Engineer: This site on human Mucin-6 (MUC6) mixes nonpolar side chains on strands with charged and polar groups, so a binder has to displace water without leaving those groups unpaired. Our candidate is a 91-residue helical minibinder.

The target sequence is: GHCSLEGGSFVTTFDARPYRFHGTCTYILLQSPQLPEDGALMAVYDKSGVSHSETSLVAVVYLSRQDKIVISQDEVVTNNGEAKWLPYKTRNITVFRQTSTHLQMATSFGLELVVQLRPIFQAYVTVGPQFRGQTRGLCGNFNGDTTDDFTTSMGIAEGTASLFVDSWRAGNCPAALERETDPCS

The starting binder is: GSEELFERAKELIDRAIEAARRGDFEEAKRLLDEAFKLIEEAARRGLDEELIEALRWAAKLVREGIEAGNPKLIRVAKWLLMVVYWEVKRR

Folding the sequences together gives this model.
């Protein structure tokens, strides 16, 4: 299964459903029982221009009980708060420079992340067949049916990307609707 | 009942990050020292080791960013603290 996060806050789910959203938060990209140690993949978005509709990916985070790996737009890779030189290896995870413009995080549990650093910070998530029907988050549920890919964290299928995306916020940040009505942001 | 200490420590780290982003490194260091004291008090009271480690991790990254003069580490710490908060709330 393939999920992509591309410029202009465009996302394509594991079931190939494209959408765009506008938000400045950390979002749950992928959760699954197939990820060890309660693992989750998350995406961080921030403003990329002067308007609130100009947001872009600034970091990707893999979080589990054992590892807290951050790959940032600034090309800094950390694990558990310490900056790491590449290639970087743990028991189950290897992070390395794939090319002059791409980093790769490979894992023993069927998750692969490729991060394009230039010209635009983008991310490409690949999961093995064992993840089929067992994913949640912005990358969808990987069940072969695009009609329910906008399933919220409460289990409700939505017809709009904005409600779906807001339900997957991680952390204490304003929902996109709240931000659009706040004159100071 | 150790949620209060966690929320206090998180707040101090947030404020330290903001002070560092403004260039007020003396205030940022003061806030981090205070945060580390709360984190260690929470550890002595038996707060969840995973939560303690996550708070130490975030505070350490901010301190390293300030000491090295590396704003990239301070920016990463901001994103990490948001992730740590979510992890605590999820569990």

Analyst: Every structure and binding effect we discuss is computed rather than measured. The starting binder has no reliable placement on the target.

Engineer: The first trial combines binder replacements W57Y in helix 3 with K72R and Y85W in helix 4. What happens?

Analyst: The old residues have no assignable contacts, and the variant scores just as poorly as the start. It also lacks a reliable placement, so nothing is kept.

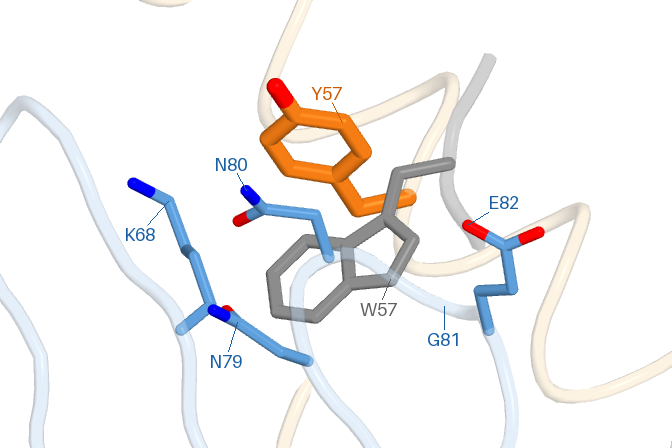
W57Y with target Lys68 and Asn80; the old side chain is gray, the new one orange and target residues blue. Here and below, any dashes link polar atoms that lie close in one sampled model; the text goes by what most predictions agree on, which may be fewer bonds.

Engineer: And W57Y alone?

Analyst: Predicted binding stays equally poor. Exchanging indole for phenol here is not enough to settle the binder, and the parent sequence stands.

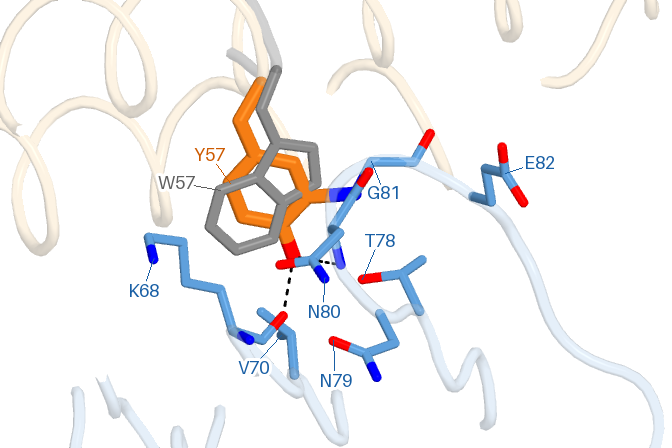
W57Y with target Lys68, Val70 and Asn80.

Engineer: What about K89D, a charge reversal near the end of helix 4?

Analyst: It scores level with the start and is dropped. Neither lysine nor aspartate has trustworthy contacts to interpret.

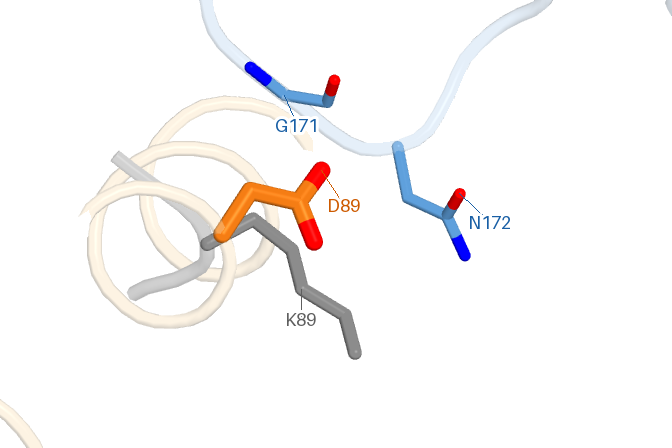
K89D with target Gly171 and Asn172, the old binder overlaid on the new pose.

Engineer: How do W79V and Y85S fare, shrinking two aromatics on helix 4?

Analyst: Predicted affinity rises, and this becomes the parent sequence. The binder now has a defined position, with its Val79 against target Val44 and Val70 and its Ser85 grazing target Gly171 and Asn172. Less bulk may let the helix settle onto the nonpolar strands, but neither replacement can be credited alone.

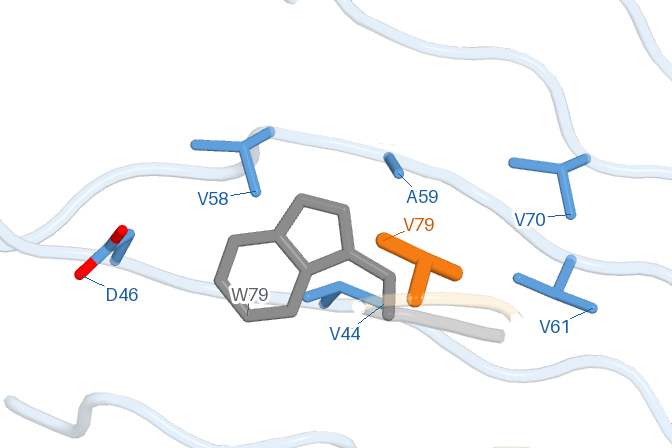
W79V with target Val44, Val58 and Val70.

Engineer: Next come V79Y, L80R and M82H. What do they replace?

Analyst: Besides the Val79 contacts, binder Leu80 brushes target Lys68 and Gly81, and binder Met82 rests on target Cys25 and Thr26. Predicted affinity falls, so the set is dropped. Placement becomes uncertain, possibly because three nonpolar side chains give way to groups that are costlier to bury.

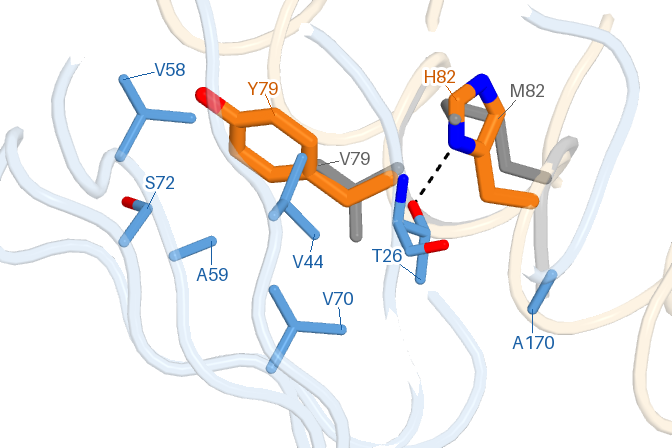
V79Y and M82H with target Thr26, Val44 and Val70.

Engineer: Suppose V79Y and M82H come with V76L and W86Y instead?

Analyst: Binder Val76 lies against the target's Val70, Val76 and Thr78, while binder Trp86 covers target Ile28, Ala40, Met42, Leu63 and Ala170. This variant scores below the parent sequence and has no dependable docking. The two replacements shared with the previous trial are suspects, though neither is isolated.

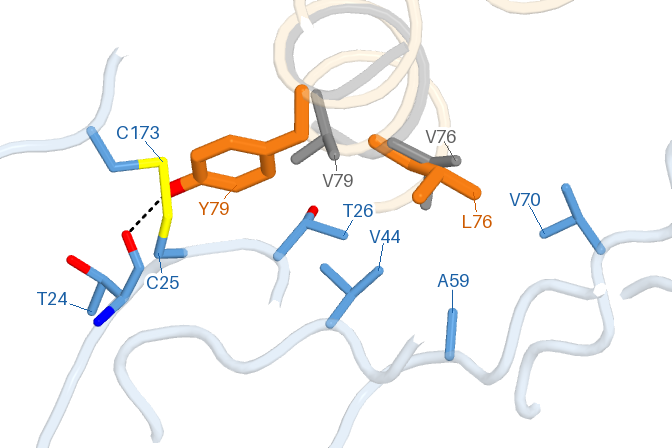
V79Y and V76L with target Thr26, Val44 and Val70, the old binder overlaid on the new pose.

Engineer: What follows from W57Y, V79W, S85W, W86F and K89D together?

Analyst: Binder Trp57 leans on target Asn80 and Gly81, binder Lys89 has no lasting partner, and the others sit as described. Predicted affinity is far higher, and all five carry forward.

The binder shifts. Its Trp79 spans target Val44, Val58, Ala59, Val70 and Ser72, its Tyr57 meets target Lys68 and hydrogen-bonds to Asn80, and its Phe86 touches target Ile28, Met42 and Ala170. Binder Trp85 and Asp89 make no persistent contact. Elsewhere, binder Leu80 gains target Val70, binder Leu61, Val76 and Val83 lose some packing, and binder Glu64 approaches the like-charged target Glu82.

Broader nonpolar coverage and the hydrogen bond plausibly help. Yet the start also has Trp79, so its value seems to depend on the surrounding sequence.

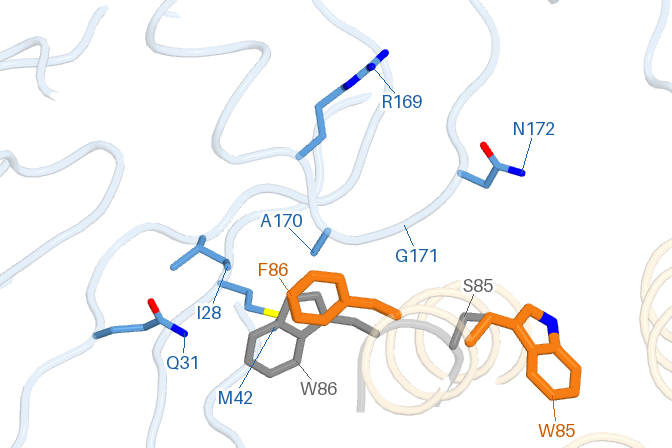
W86F and S85W with target Ile28, Met42 and Ala170.

Engineer: What if Y57W and F86W restore those two tryptophans?

Analyst: They replace the binder's hydrogen-bond partner for target Asn80 and its ring on target Ile28, Met42 and Ala170. The pair is predicted to impair binding greatly and is discarded. With no credible placement, contacts cannot tell us which is responsible.

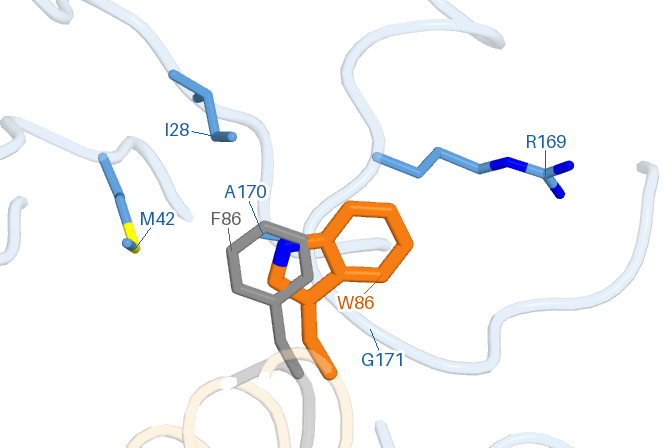
F86W with target Ile28, Met42 and Ala170.

Engineer: And F86W alongside A54E, G65A and K78R?

Analyst: Of the old binder residues, only Phe86 steadily touches the target. The variant is superior by the score and becomes the parent sequence. Binder Trp86 keeps the same partners, and the other three remain out of steady contact, so the contacts do not explain the gain. Since tryptophan is tolerated here, Y57W looks the likelier problem in the previous trial.

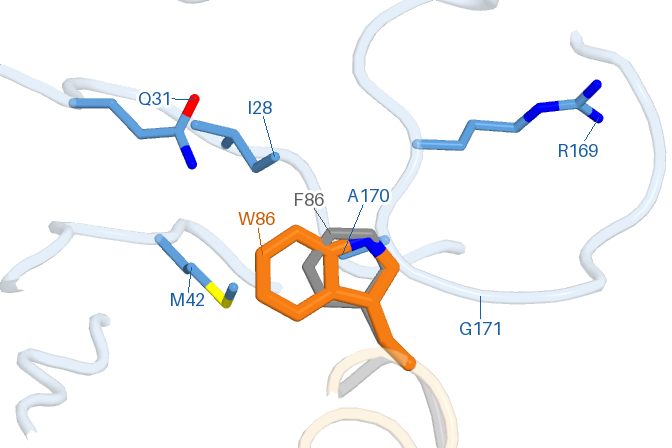
F86W with target Ile28, Gln31, Met42 and Ala170.

Engineer: How about R75K, V83S and W86M, all on helix 4?

Analyst: Binder Arg75 forms a salt bridge with target Asp74, binder Val83 contacts target Met42 and Leu63, and binder Trp86 sits as before. Predicted affinity falls sharply, and the parent sequence stays.

Binder Lys75 preserves the bridge and Met86 reaches additional target residues, but Ser83 loses target Leu63. Binder Glu87 also loses its salt bridge to target Lys68, and binder Tyr57 its packing on target Asn80. New contacts, including a bridge from binder Glu50 to target Arg65, apparently cannot compensate. Serine may suit this nonpolar patch poorly, and flexible methionine may fit less snugly than a ring.

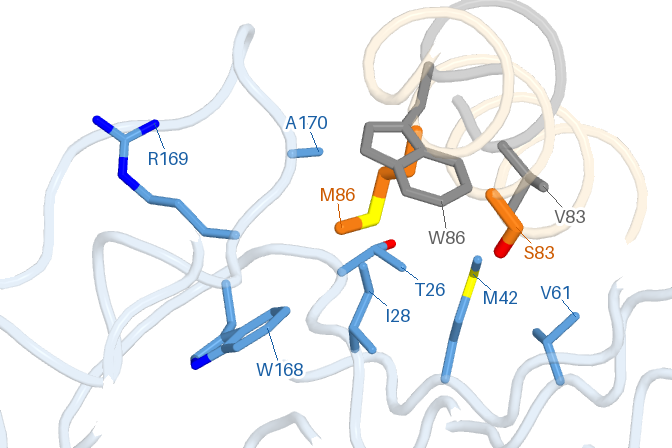
W86M and V83S with target Thr26, Ile28 and Met42.

Engineer: What do K72H, L73V, L80M and W86V do?

Analyst: Binder Lys72 lies along target Asp74 and Val76, binder Leu73 skims the area around target Thr78, and binder Leu80 meets target Lys68 and Val70. Binder Trp86 still covers its patch. The variant scores far below the parent sequence and is set aside. Its position is unresolved; valine may be too small at binder position 86, but any of the four could contribute.

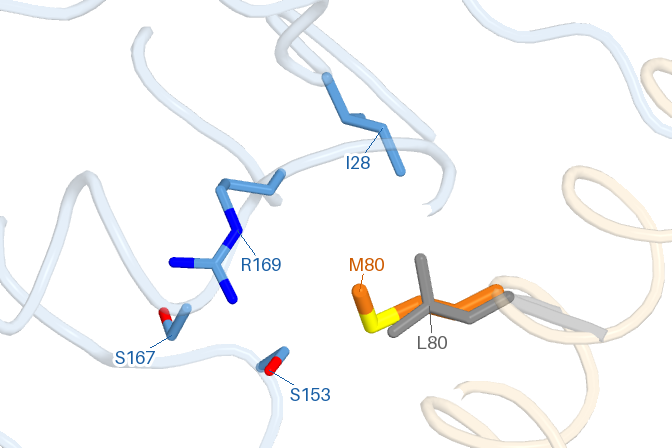
L80M with target Ile28, Ser167 and Arg169, the old binder overlaid on the new pose.

Engineer: Now E54A, A65G and R78K undo earlier replacements, together with M82Q. What results?

Analyst: The first three positions have no stable contact, and binder Met82 only grazes target Thr26. Predicted affinity rises slightly, and all four are kept. Binder Gln82 hydrogen-bonds to the backbone of target Asn172. An amide may suit that loop better than methionine does, although the reversions could also matter.

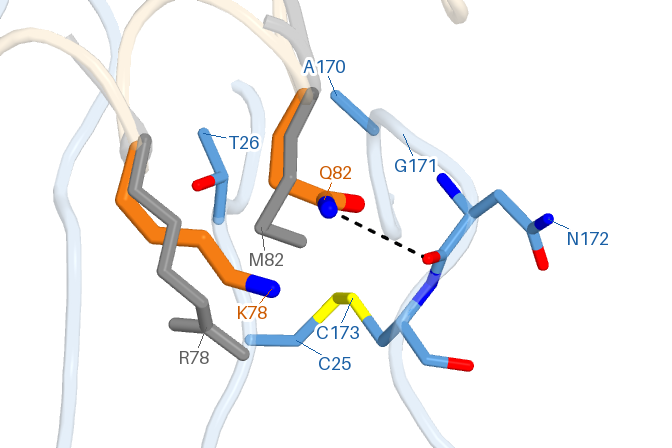
M82Q and R78K with target Thr26 and Asn172.

Engineer: What about K72N and R75W?

Analyst: Both old binder residues meet target Asp74, lysine by packing and arginine through its salt bridge. Predicted affinity is much lower, so neither replacement stays. No clear docking emerges, and removing positive charge beside that aspartate is a plausible cause.

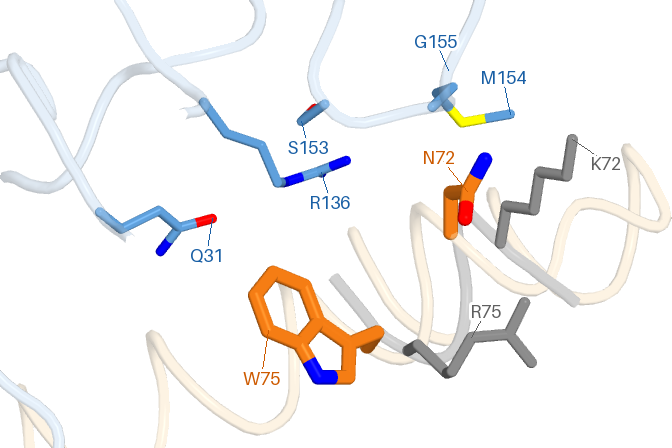
K72N and R75W with target Gln31, Arg136 and Met154, the old binder overlaid on the new pose.

Engineer: And Y57L, Q82N and W86R?

Analyst: Binder Tyr57 and Gln82 hydrogen-bond to target Asn80 and Asn172 respectively, while binder Trp86 rests on target Ile28, Met42 and Ala170. The variant is far inferior by the score and cannot be placed reliably. Leucine lacks the hydroxyl, asparagine has less reach, and arginine brings charge to a nonpolar patch; any of these might be responsible.

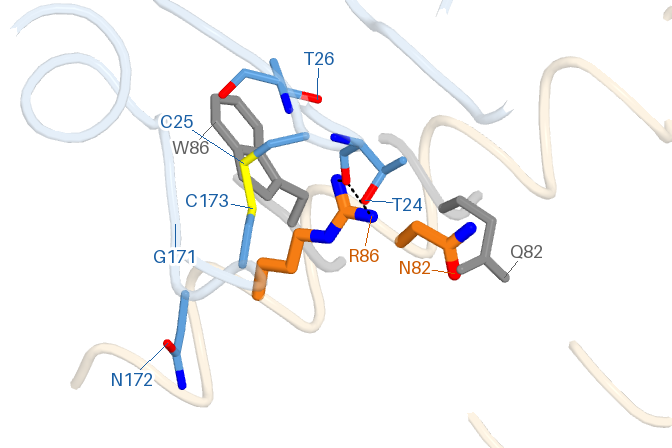
W86R and Q82N with target Thr26, Gly171 and Asn172, the old binder overlaid on the new pose.

Engineer: Which design is best overall?

Analyst: The one from the trial introducing M82Q. It differs from the start by W57Y, M82Q, Y85W and K89D, with far higher predicted affinity and a confidently modelled interface.

Its sequence is: GSEELFERAKELIDRAIEAARRGDFEEAKRLLDEAFKLIEEAARRGLDEELIEALRYAAKLVREGIEAGNPKLIRVAKWLLQVVWWEVDRR

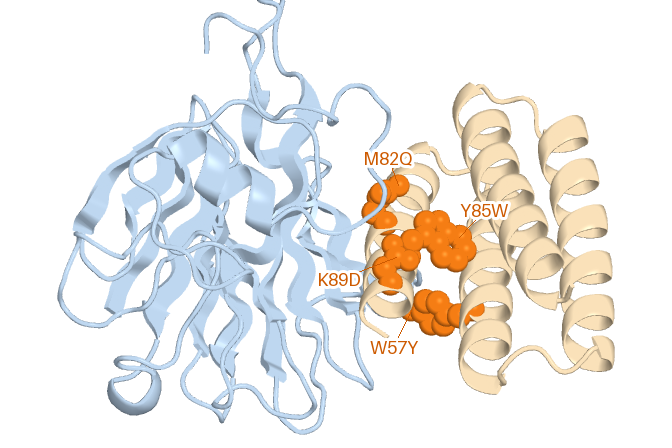
The final complex, with the target pale blue, the binder pale orange and side chains that differ from the start as orange spheres.

Engineer: What does this target want from a binder?

Analyst: The predictions favor a nonpolar face on helix 4: Trp79 over target Val44 and Val70, tryptophan or phenylalanine at position 86 over target Ile28 and Met42, and binder Val76, Leu80 and Val83 alongside. Around that core, they favor binder Lys72 and Arg75 by target Asp74, binder Glu87 paired with target Lys68, and hydrogen bonds from binder Tyr57 and Gln82 to target Asn80 and the Asn172 backbone.

They disfavor combinations that put polar or charged groups in the core, remove the ring at position 86, strip the positive charges or give up the Tyr57 hydrogen bond. Most replacements come in groups, so these preferences for individual positions remain inferences.